# Nanobody variants against an ABM domain-containing protein

The target is an ABM domain-containing protein.

Target sequence: MTAVQFVLIIHDVADYDAWKAVFDDAASLRRDAGELSYQVLCDDTDPNRVVHFSQWRSLAEARNFFESERLVEIRAHAGVESPAFLYLNQRASGDLRRSPTSLGVGAGRKQCAVEPGG

Starting nanobody sequence: EVQLVESGGGLVQAGGSLRLFCAASGFTFSDYAMSWLRQAPGKRREWVALISASGDTVYADSVKDRFTISRDNAKNTVSLQMNSLKPEDTAIYFCARVDWLVGPTRGGGWDYWGQGTQVTVSS

This is the structural model for those sequences.
């Protein structure tokens, strides 16, 4: 169990809150399909350019979920704009945060023993 | 087969109110987010309002505080209460089912919609 696999999807949404409501309703479906965790991110200059970055049990399960006949047909019907998909294998990860020093700046020194941010 | 049938359109004076209804059949209605879309003459179809499967509502800025979307899962209906109507609300209004895989996007995210019901707002 050493492969860590991700899907990155870039959406051009019509309205973030409308998209998010539908996204949240589908959480159980994604979990049952194999999604383990996610982050929803927005472009800092376009709040309607939304990134769904997620970890999956396997990319095969992720493809089965996202490449369903219905999803493919909707993208083809729209004609010009579809989500961009990347199916990714993790090749490296790291944590570059430093522990607080003993100098006065960290007078309530916080131990950063936690994992890299996700 | 999925069917969506809109009703309740008509002619109304500016400042008036109208309530649209959408009868849904052929699918498990309670599992799906539903939306109203509209298309004015010579314009692109635009999203108006959405109600999620769990009942959360979201509105386009142009109709916020004037329109209310609601659903009745027992009757398989979605409704749009339109208050303080303006001439620019004149359009064909469509009930649409949201694709739960994709969600609403600029280019789509609606996998079925009805034939529409005309709303005309006169001055």
């Amino acid at each position: 169990m050493t492969a860590v696999q991700f899907v990155l999807i870039i959406h051009d949404v019509a309205d973030y809150d409308a998209w998010k409501a539908v996204f949240d309703d589908a959480a159980s479906l994604r979990r049952d399909a194999g999604e383990l965790s996610y982050q929803v991110l927005c472009d800092d200059t376009d709040p309607n350019r939304v990134v769904h970055f997620s970890q999956w049990r396997s990319l095969a399960e992720a493809r089965n979920f996202f490449e369903s006949e219905r999803l493919v047909e909707i993208r083809a019907h729209a004609g010009v704009e579809s989500p961009a998909f990347l199916y990714l294998n993790q090749r490296a990860s790291g944590d570059l945060r430093r522990s607080p020093t003993s100098l006065g700046v960290g007078a309530g020194r916080k131990q950063c023993a936690v994992e890299p941010g996700g | 087969e999925v069917q969506l049938v809109e009703s309740g359109g008509g002619l109304v004076q500016a400042g008036g109110s109208l309530r649209l209804f959408c009868a849904a059949s052929g699918f498990t209605f309670s599992d799906y987010a539903m939306s109203w879309l509209r298309q004015a003459p010579g314009k692109r179809r635009e999203w108006v309002a959405l109600i999620s499967a769990s009942g959360d509502t979201v509105y386009a800025d142009s109709v916020k505080d004037r329109f209310t979307i609601s659903r009745d899962n027992a009757k398989n209906t979605v409704s749009l209460q339109m208050n303080s109507l303006k001439p620019e609300d004149t359009a064909i209004y469509f009930c649409a089912r949201v694709d739960w895989l994709v969600g609403p996007t600029r280019g789509g995210g609606w996998d079925y919609w009805g034939q529409g019901t005309q709303v005309t707002v006169s001055s």

All structures and outcomes here are computed rather than measured, with each effect reflecting how a model rates the predicted interface.

## The CDR2 and CDR3 loops

Trial 1. In the starting binder, Y59 in CDR2 has no lasting contact with the target. In CDR3, P104 rests against target A18, W19 and V22, and D111 forms a salt bridge with target R70. What follows from making Y59K, P104I and D111G together?

Prediction: The calculation favors the combination, which becomes the working design. K59 also lacks a lasting contact, I104 lies against target A14 and forms a backbone-to-backbone hydrogen bond with it, and G111 only grazes target H77 and A78. Binder W100 gains contact with target V22, A26 and R30, while binder L101 leaves target F65. The new backbone bond and better-enclosed tryptophan may outweigh the lost salt bridge, but no single replacement can be credited.

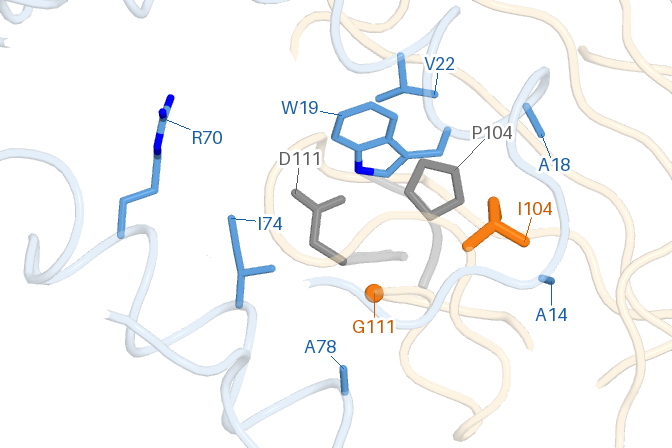
Binder P104I and D111G, with old side chains in gray, new ones in orange, and target A14, A18, W19, V22, R70, I74 and A78 in blue. Throughout, dashed lines are the polar contacts of just the one model drawn; the discussion ignores those that don't recur across predictions.

Trial 2. Binder D56, in CDR2, has no regular partner on the target. What does reversing its charge with D56R do?

Prediction: The variant is predicted to bind better and is carried forward. R56 lies along target A21 and forms a salt bridge with target D24, and binder L101 gains contact with target R75. This target helix carries several aspartates, so a positive side chain probably suits it better than another negative one.

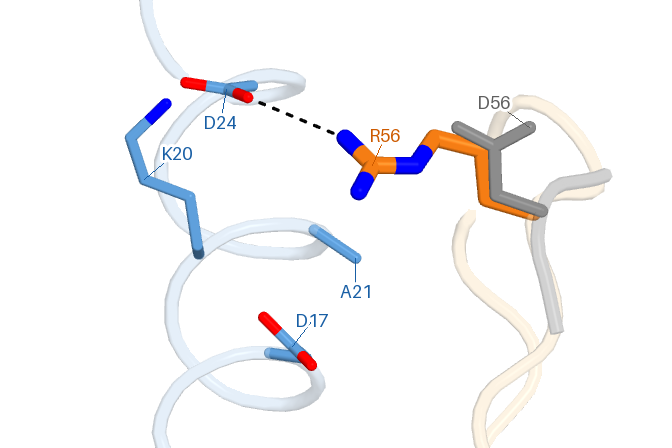
Binder D56R with target D17, K20, A21 and D24.

Trial 3. In the binder's CDR3, V98 touches target V22, R106 forms salt bridges with target D12 and D46 near the like-charged target R49, and W110 makes no persistent contact. How do V98Y, R106N and W110M fare together?

Prediction: The calculation disfavors the set, and the working design stands. Y98 touches target W19 and V22, N106 only brushes target A14, and M110 finds no partner. Binder S52, A53 and W100 lose contacts with target A21, D25 and F66, respectively. Either the missing salt bridges or crowding by the tyrosine could be responsible, and this trial cannot separate them.

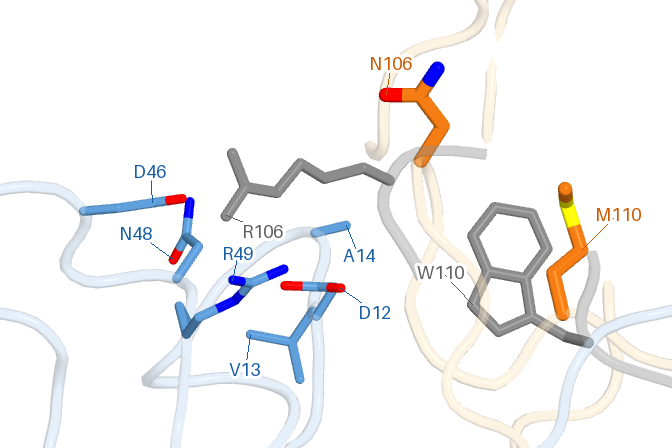
Binder R106N and W110M with target D12, V13, A14, D46, N48 and R49.

## Nonpolar contacts and their surroundings

Trial 4. Binder L50, in CDR2, sits against the small nonpolar side chains of target A18 and V22, a helical turn apart. What is the effect of the aromatic replacement L50F?

Prediction: Binding is predicted to be worse, so leucine stays. F50 reaches target A21 as well as A18 and V22. Binder W47 gains target A14, and binder Y112 hydrogen-bonds to target E73. However, binder A33, W47 and S52 lose contact with target V22, A18 and A21, respectively. The ring seems to make room for itself at its neighbors' expense.

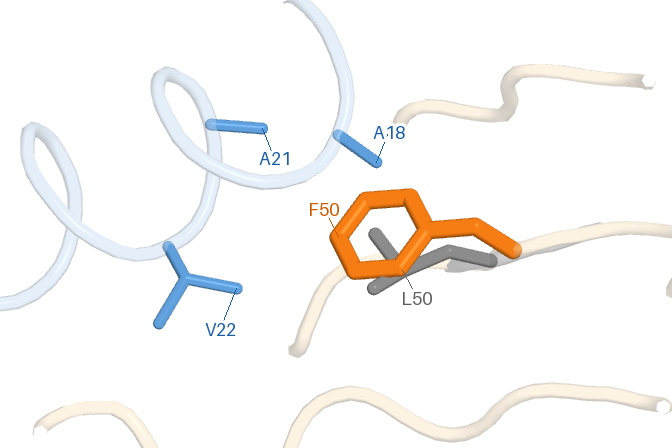
Binder L50F with target A18, A21 and V22.

Trial 5. Binder L101, in CDR3, nestles among target F66, L71, R75 and F85. What happens when L101V shortens it?

Prediction: The calculation finds little difference, and the working design keeps L101. Valine still meets target L71 and R75 but no longer reaches the two phenylalanines. Those aromatic contacts appear dispensable, at least while a nonpolar side chain occupies the rest of the site.

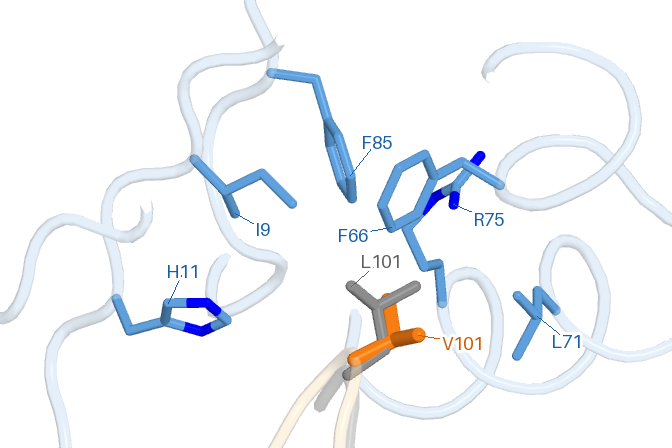
Binder L101V with target I9, H11, F66, L71, R75 and F85.

Trial 6. Binder L50 covers target A18 and V22. How does the small, polar replacement L50S compare?

Prediction: It is strongly disfavored by the calculation and is dropped. The model cannot place this binder reliably, so there are no new contacts to interpret. On general chemical grounds, serine is probably too short and too polar to cover this nonpolar patch.

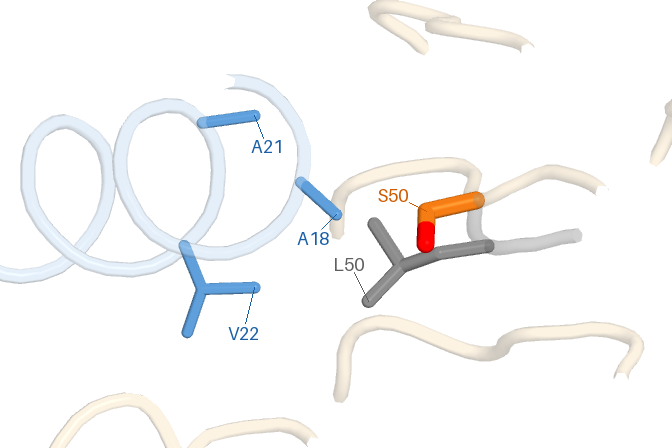
Binder L50S with target A18, A21 and V22.

Trial 7. Binder W110 is a bulky CDR3 residue with no consistent hold on the target. What comes of removing its side chain with W110G?

Prediction: This variant is predicted to bind better and becomes the working design. G110 has no consistent target contact either, but the backbone of binder G107 now hydrogen-bonds to target E81. Less bulk and a more flexible backbone may let the neighboring stretch of loop settle against the target, an indirect way to improve an interface.

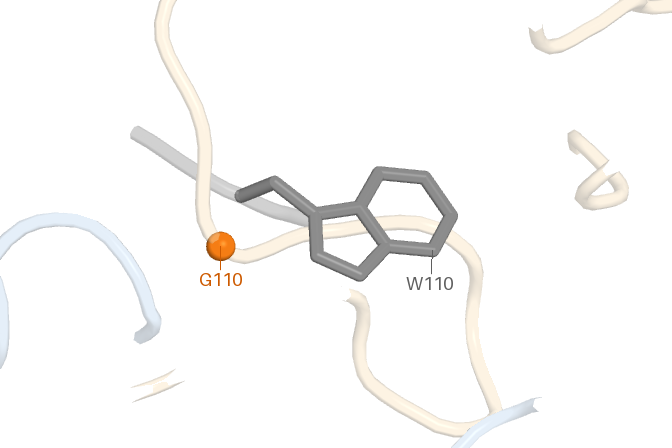
Binder W110G, with no target residue near enough to be drawn.

Trial 8. Asparagine is close to leucine in size but ends in a polar amide. With binder L50 resting on target A18 and V22, what does L50N do?

Prediction: The calculation disfavors it, and L50 is retained. N50 touches only target A18. Binder A33 also loses target V22, and binder D99 loses its salt bridge with target R70, although binder R106 gains packing against target D12. Similar size seems insufficient here, probably because an amide is a poor partner for valine's methyl groups.

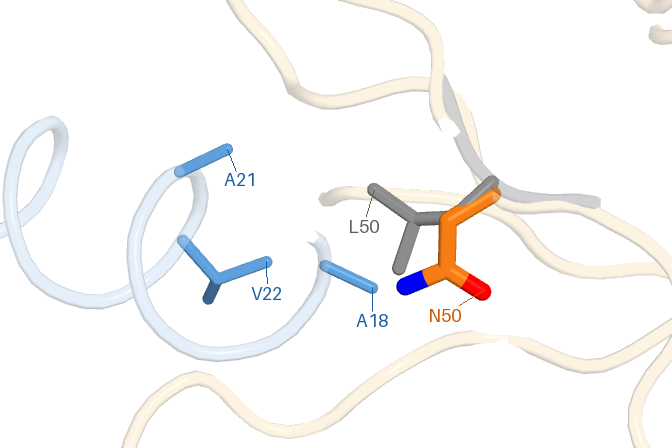
Binder L50N with target A18, A21 and V22.

## The target's acidic patches

Trial 9. Binder R56 lies along target A21 and pairs with target D24. What is the result of R56K, which exchanges one positive side chain for another?

Prediction: Predicted binding is essentially unchanged, and R56 stays. K56 makes only glancing contact with target A21 and lacks the salt bridge. Read alongside trial 2, this suggests that the benefit comes from removing a negative charge or adding a positive one, more than from a particular ion pair.

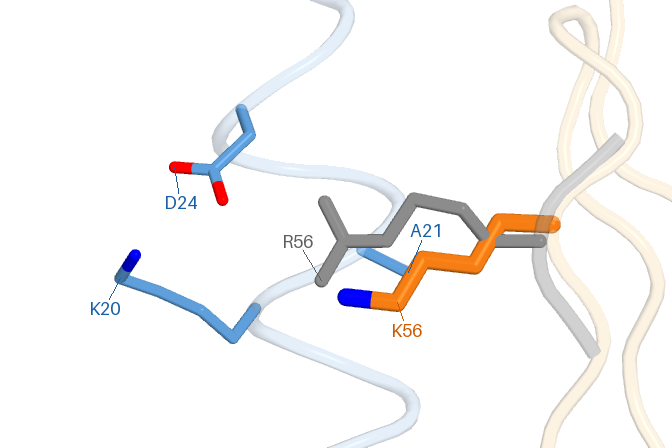
Binder R56K with target K20, A21 and D24.

Trial 10. Binder R106 forms salt bridges with target D12 and D46, and its backbone hydrogen-bonds to that of D12. How does R106Y fare?

Prediction: The tyrosine variant is predicted to bind worse and is set aside. Y106 leans on target A14 and makes none of those bonds, while binder V102 shifts from target I74 to A78. A neutral ring probably cannot make up for a positive charge shared by two aspartates.

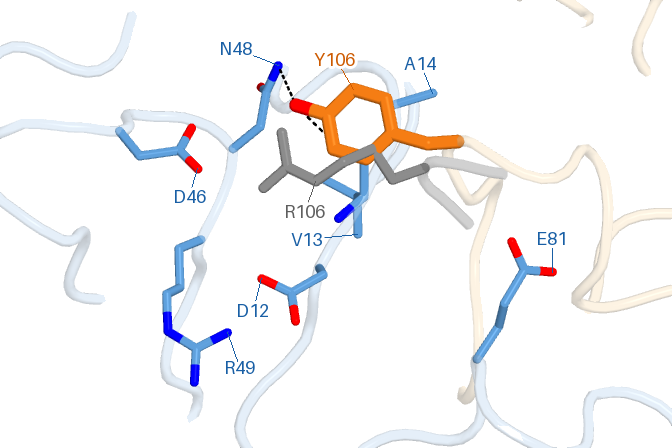
Binder R106Y with target D12, V13, A14, D46, N48, R49 and E81.

## The helix face around target V22

Trial 11. Binder V98 makes only light contact with target V22 in the working design. What does V98Y do on its own?

Prediction: Binding is predicted to be much worse, so valine remains. Y98 presses against target W19 and V22, but binder S52 and I104 lose their packing against target A21 and A14, and the salt bridge from binder D99 to target R70 disappears. Such scattered losses suggest that the ring wedges the surfaces apart. It may also have contributed to the result of trial 3.

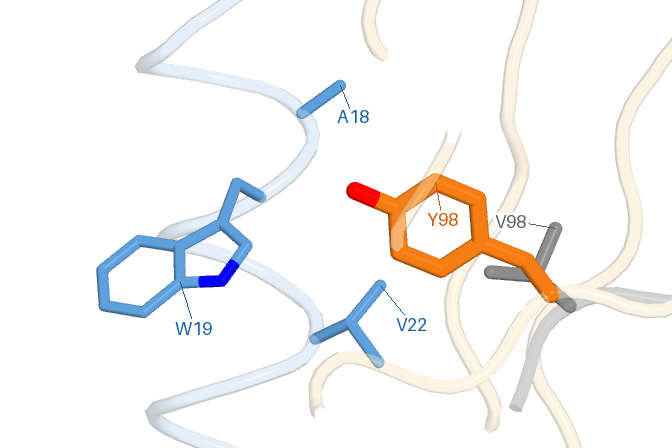
Binder V98Y with target A18, W19 and V22.

Trial 12. Binder L50 still contacts target A18 and V22. How does L50F fare now that the working design carries G110?

Prediction: The calculation strongly disfavors it, and it is not adopted. F50 again adds target A21, while binder A33 and S52 again lose target V22 and A21. This time S52 also loses its hydrogen bond to target D25, and binder V102 gains target A78. Together with the serine and asparagine variants, this points to a site that needs a nonpolar side chain of moderate size.

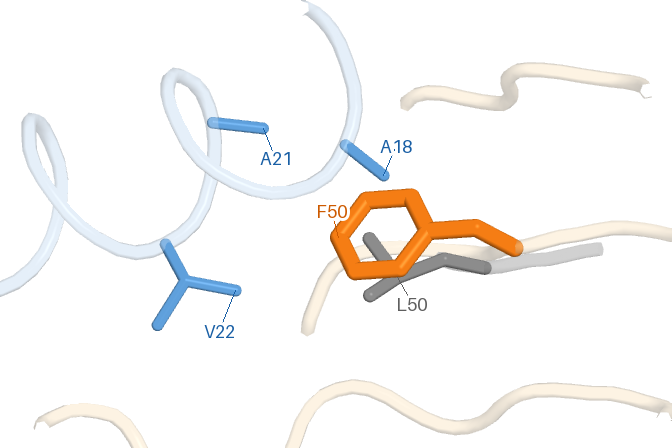
Binder L50F with target A18, A21 and V22.

## CDR3 and the target loops around A14 and E81

Trial 13. Binder V58, in CDR2, touches target D17 and A18. In CDR3, V102 touches target I74 and P83, and R106 bonds with target D12 and D46. What is the combined effect of V58N, V102Y and R106F?

Prediction: The variant is predicted to bind much worse, and none of the replacements is kept. N58 retains only target A18. Y102 keeps valine's partners and adds target R75 and S82, with a hydrogen bond to R75. F106 merely skims target A14 and E81, and binder G107 loses its bond to E81. Losing the arginine is a plausible cause given trial 10, but the other two replacements may share the cost.

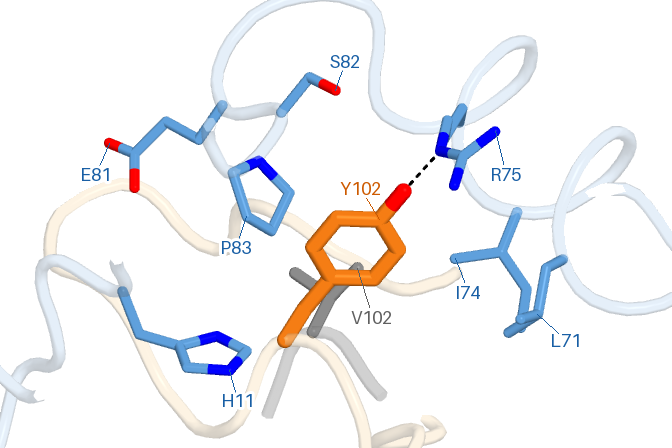
Binder V102Y with target H11, L71, I74, R75, E81, S82 and P83.

Trial 14. Binder R106 holds target D12 by both backbone and side chain, and target D46 by charge. What happens with R106W?

Prediction: Tryptophan is strongly disfavored by the calculation, leaving the working design unchanged. W106 rests on target A14, with no bonds to the aspartates. Binder T105 gains target V80, but binder A33, D99 and L101 lose their links to target V22, R70 and F85, respectively. Besides removing the charge, the large ring appears to shift how the whole binder sits.

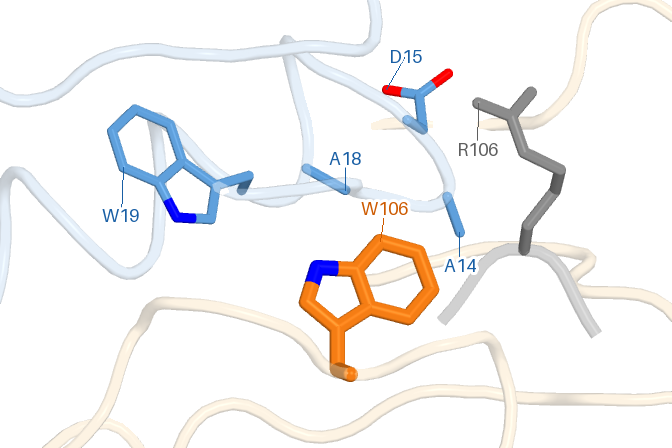
Binder R106W, with the old binder laid onto the new pose, beside target A14, D15, A18 and W19.

Trial 15. Binder I104 lies against target A14, and their backbones share a hydrogen bond. What does the larger side chain of I104W bring?

Prediction: Much worse binding is predicted, and I104 stays. W104 spreads over target V13, A14 and A18 but lacks the backbone bond. Binder R106 and G107 also lose their backbone hydrogen bonds to target D12 and E81, while binder Y32 gains packing against target R70. The added bulk probably pushes this part of CDR3 out of alignment.

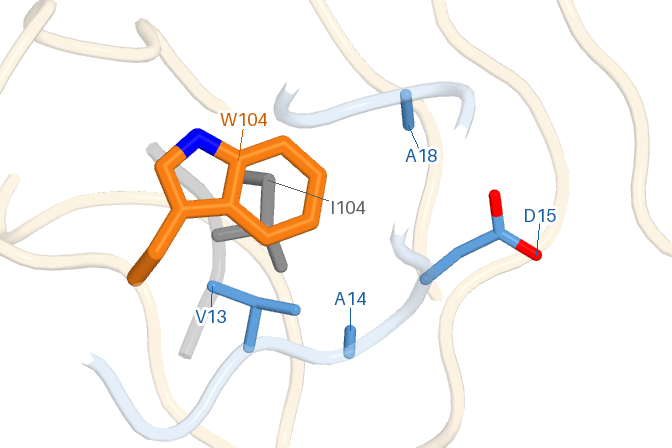
Binder I104W with target V13, A14, D15 and A18.

Trial 16. Leucine has the same atoms as isoleucine but branches farther from the backbone. With binder I104 both touching and hydrogen-bonded to target A14, how does I104L compare?

Prediction: The calculation disfavors the replacement, so it is not carried forward. L104 keeps the backbone bond but loses the packing against target A14. Binder V102 parts from target I74 and P83, and binder T105 loses its hydrogen bond to target E81. Branching close to the backbone may help isoleucine both meet the target and hold the loop's shape.

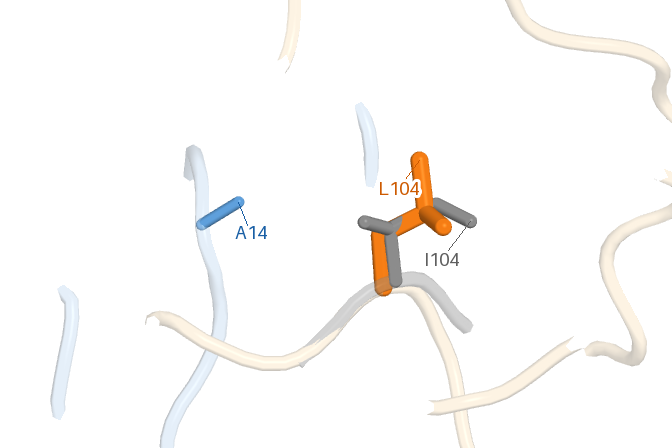
Binder I104L with target A14.

Trial 17. Binder R106 pairs with target D12 and D46. What follows from R106L, which puts a nonpolar side chain without a ring in its place?

Prediction: This variant is predicted to bind worse, and arginine is kept. L106 exchanges the aspartates for contact with target A14 and a backbone hydrogen bond to target E81, and the backbone of binder G110 bonds to target H77. Binder V102 loses target P83, and binder I104 and T105 lose their hydrogen bonds to target A14 and E81. Every neutral residue tried at 106 forfeits the salt bridges, making lost charge the likeliest common cause.

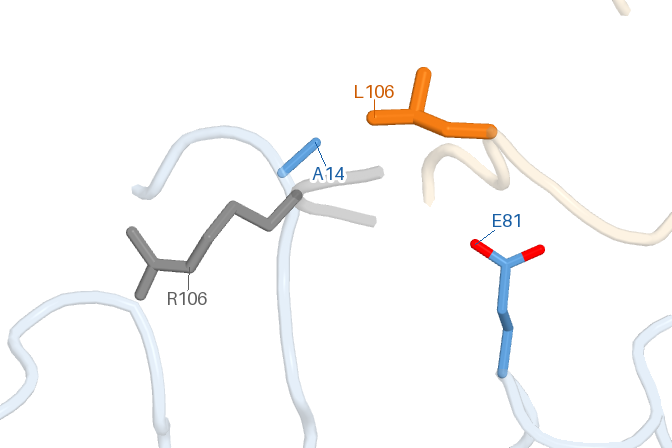
Binder R106L, with the old binder laid onto the new pose, beside target A14 and E81.

Trial 18. Binder I104 meets target A14 through packing and a backbone hydrogen bond. What is the effect of I104Y?

Prediction: The calculation strongly disfavors tyrosine, and the working design keeps isoleucine. Y104 touches target A14, D15, A18 and W19, and the backbone of binder G109 gains a hydrogen bond to target E81, but the backbone bond to target A14 is gone. As with tryptophan, broader contact seems to come at the price of the loop's backbone fit.

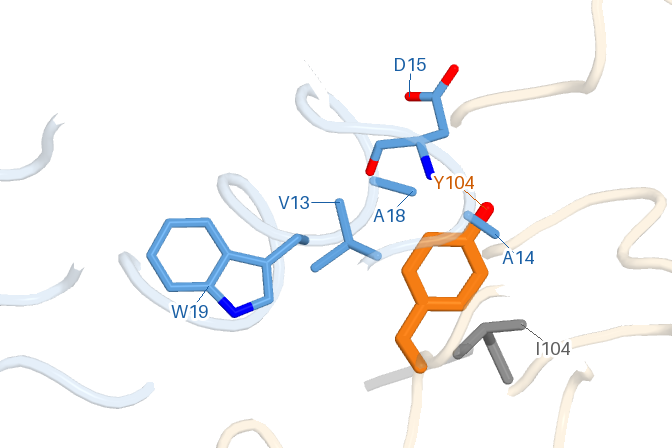
Binder I104Y with target V13, A14, D15, A18 and W19.

## The whole interface

The best design overall is the working design from trial 7, which carries D56R, Y59K, P104I, W110G and D111G. It is predicted to bind far better than the starting nanobody, and its interface is modelled with confidence.

Final sequence: EVQLVESGGGLVQAGGSLRLFCAASGFTFSDYAMSWLRQAPGKRREWVALISASGRTVKADSVKDRFTISRDNAKNTVSLQMNSLKPEDTAIYFCARVDWLVGITRGGGGGYWGQGTQVTVSS

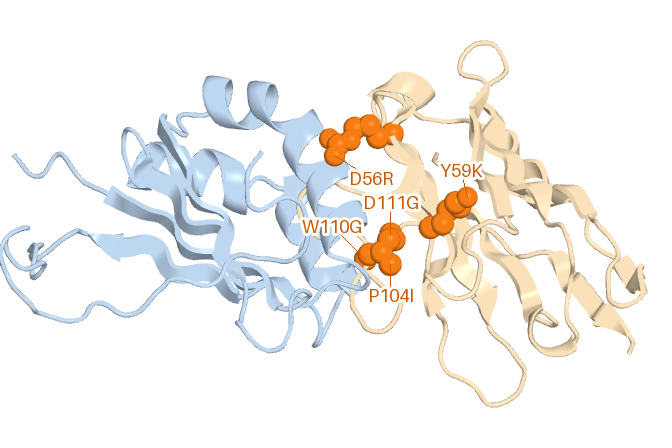
The whole final complex, with the target in pale blue, the binder in pale orange and the side chains that differ from the start as orange spheres.

Along the target helix bearing A18 and V22, the predictions favor modest nonpolar side chains: leucine at binder position 50 and valine at 98. Near target D24, they favor a positive residue at binder 56, whether arginine or lysine. In CDR3, they favor isoleucine at 104, with its backbone bonded to target A14, and arginine at 106, paired with target D12 and D46. Glycine is preferred to tryptophan at binder 110, while 101 accepts leucine or valine.

The modelled interface also rests on binder S52, A53 and S54 hydrogen-bonding to target D25, binder Y32 and D99 engaging target R70, and binder W100 lying among target A26, L29, R30, F65 and F66, although these positions are never varied here.

The predictions argue against polar residues at binder 50, aromatic rings at 50, 98 or 104, and loss of the positive charge at 106. They favor side chains that preserve the surrounding packing and hydrogen bonds over larger ones that simply touch more of the target.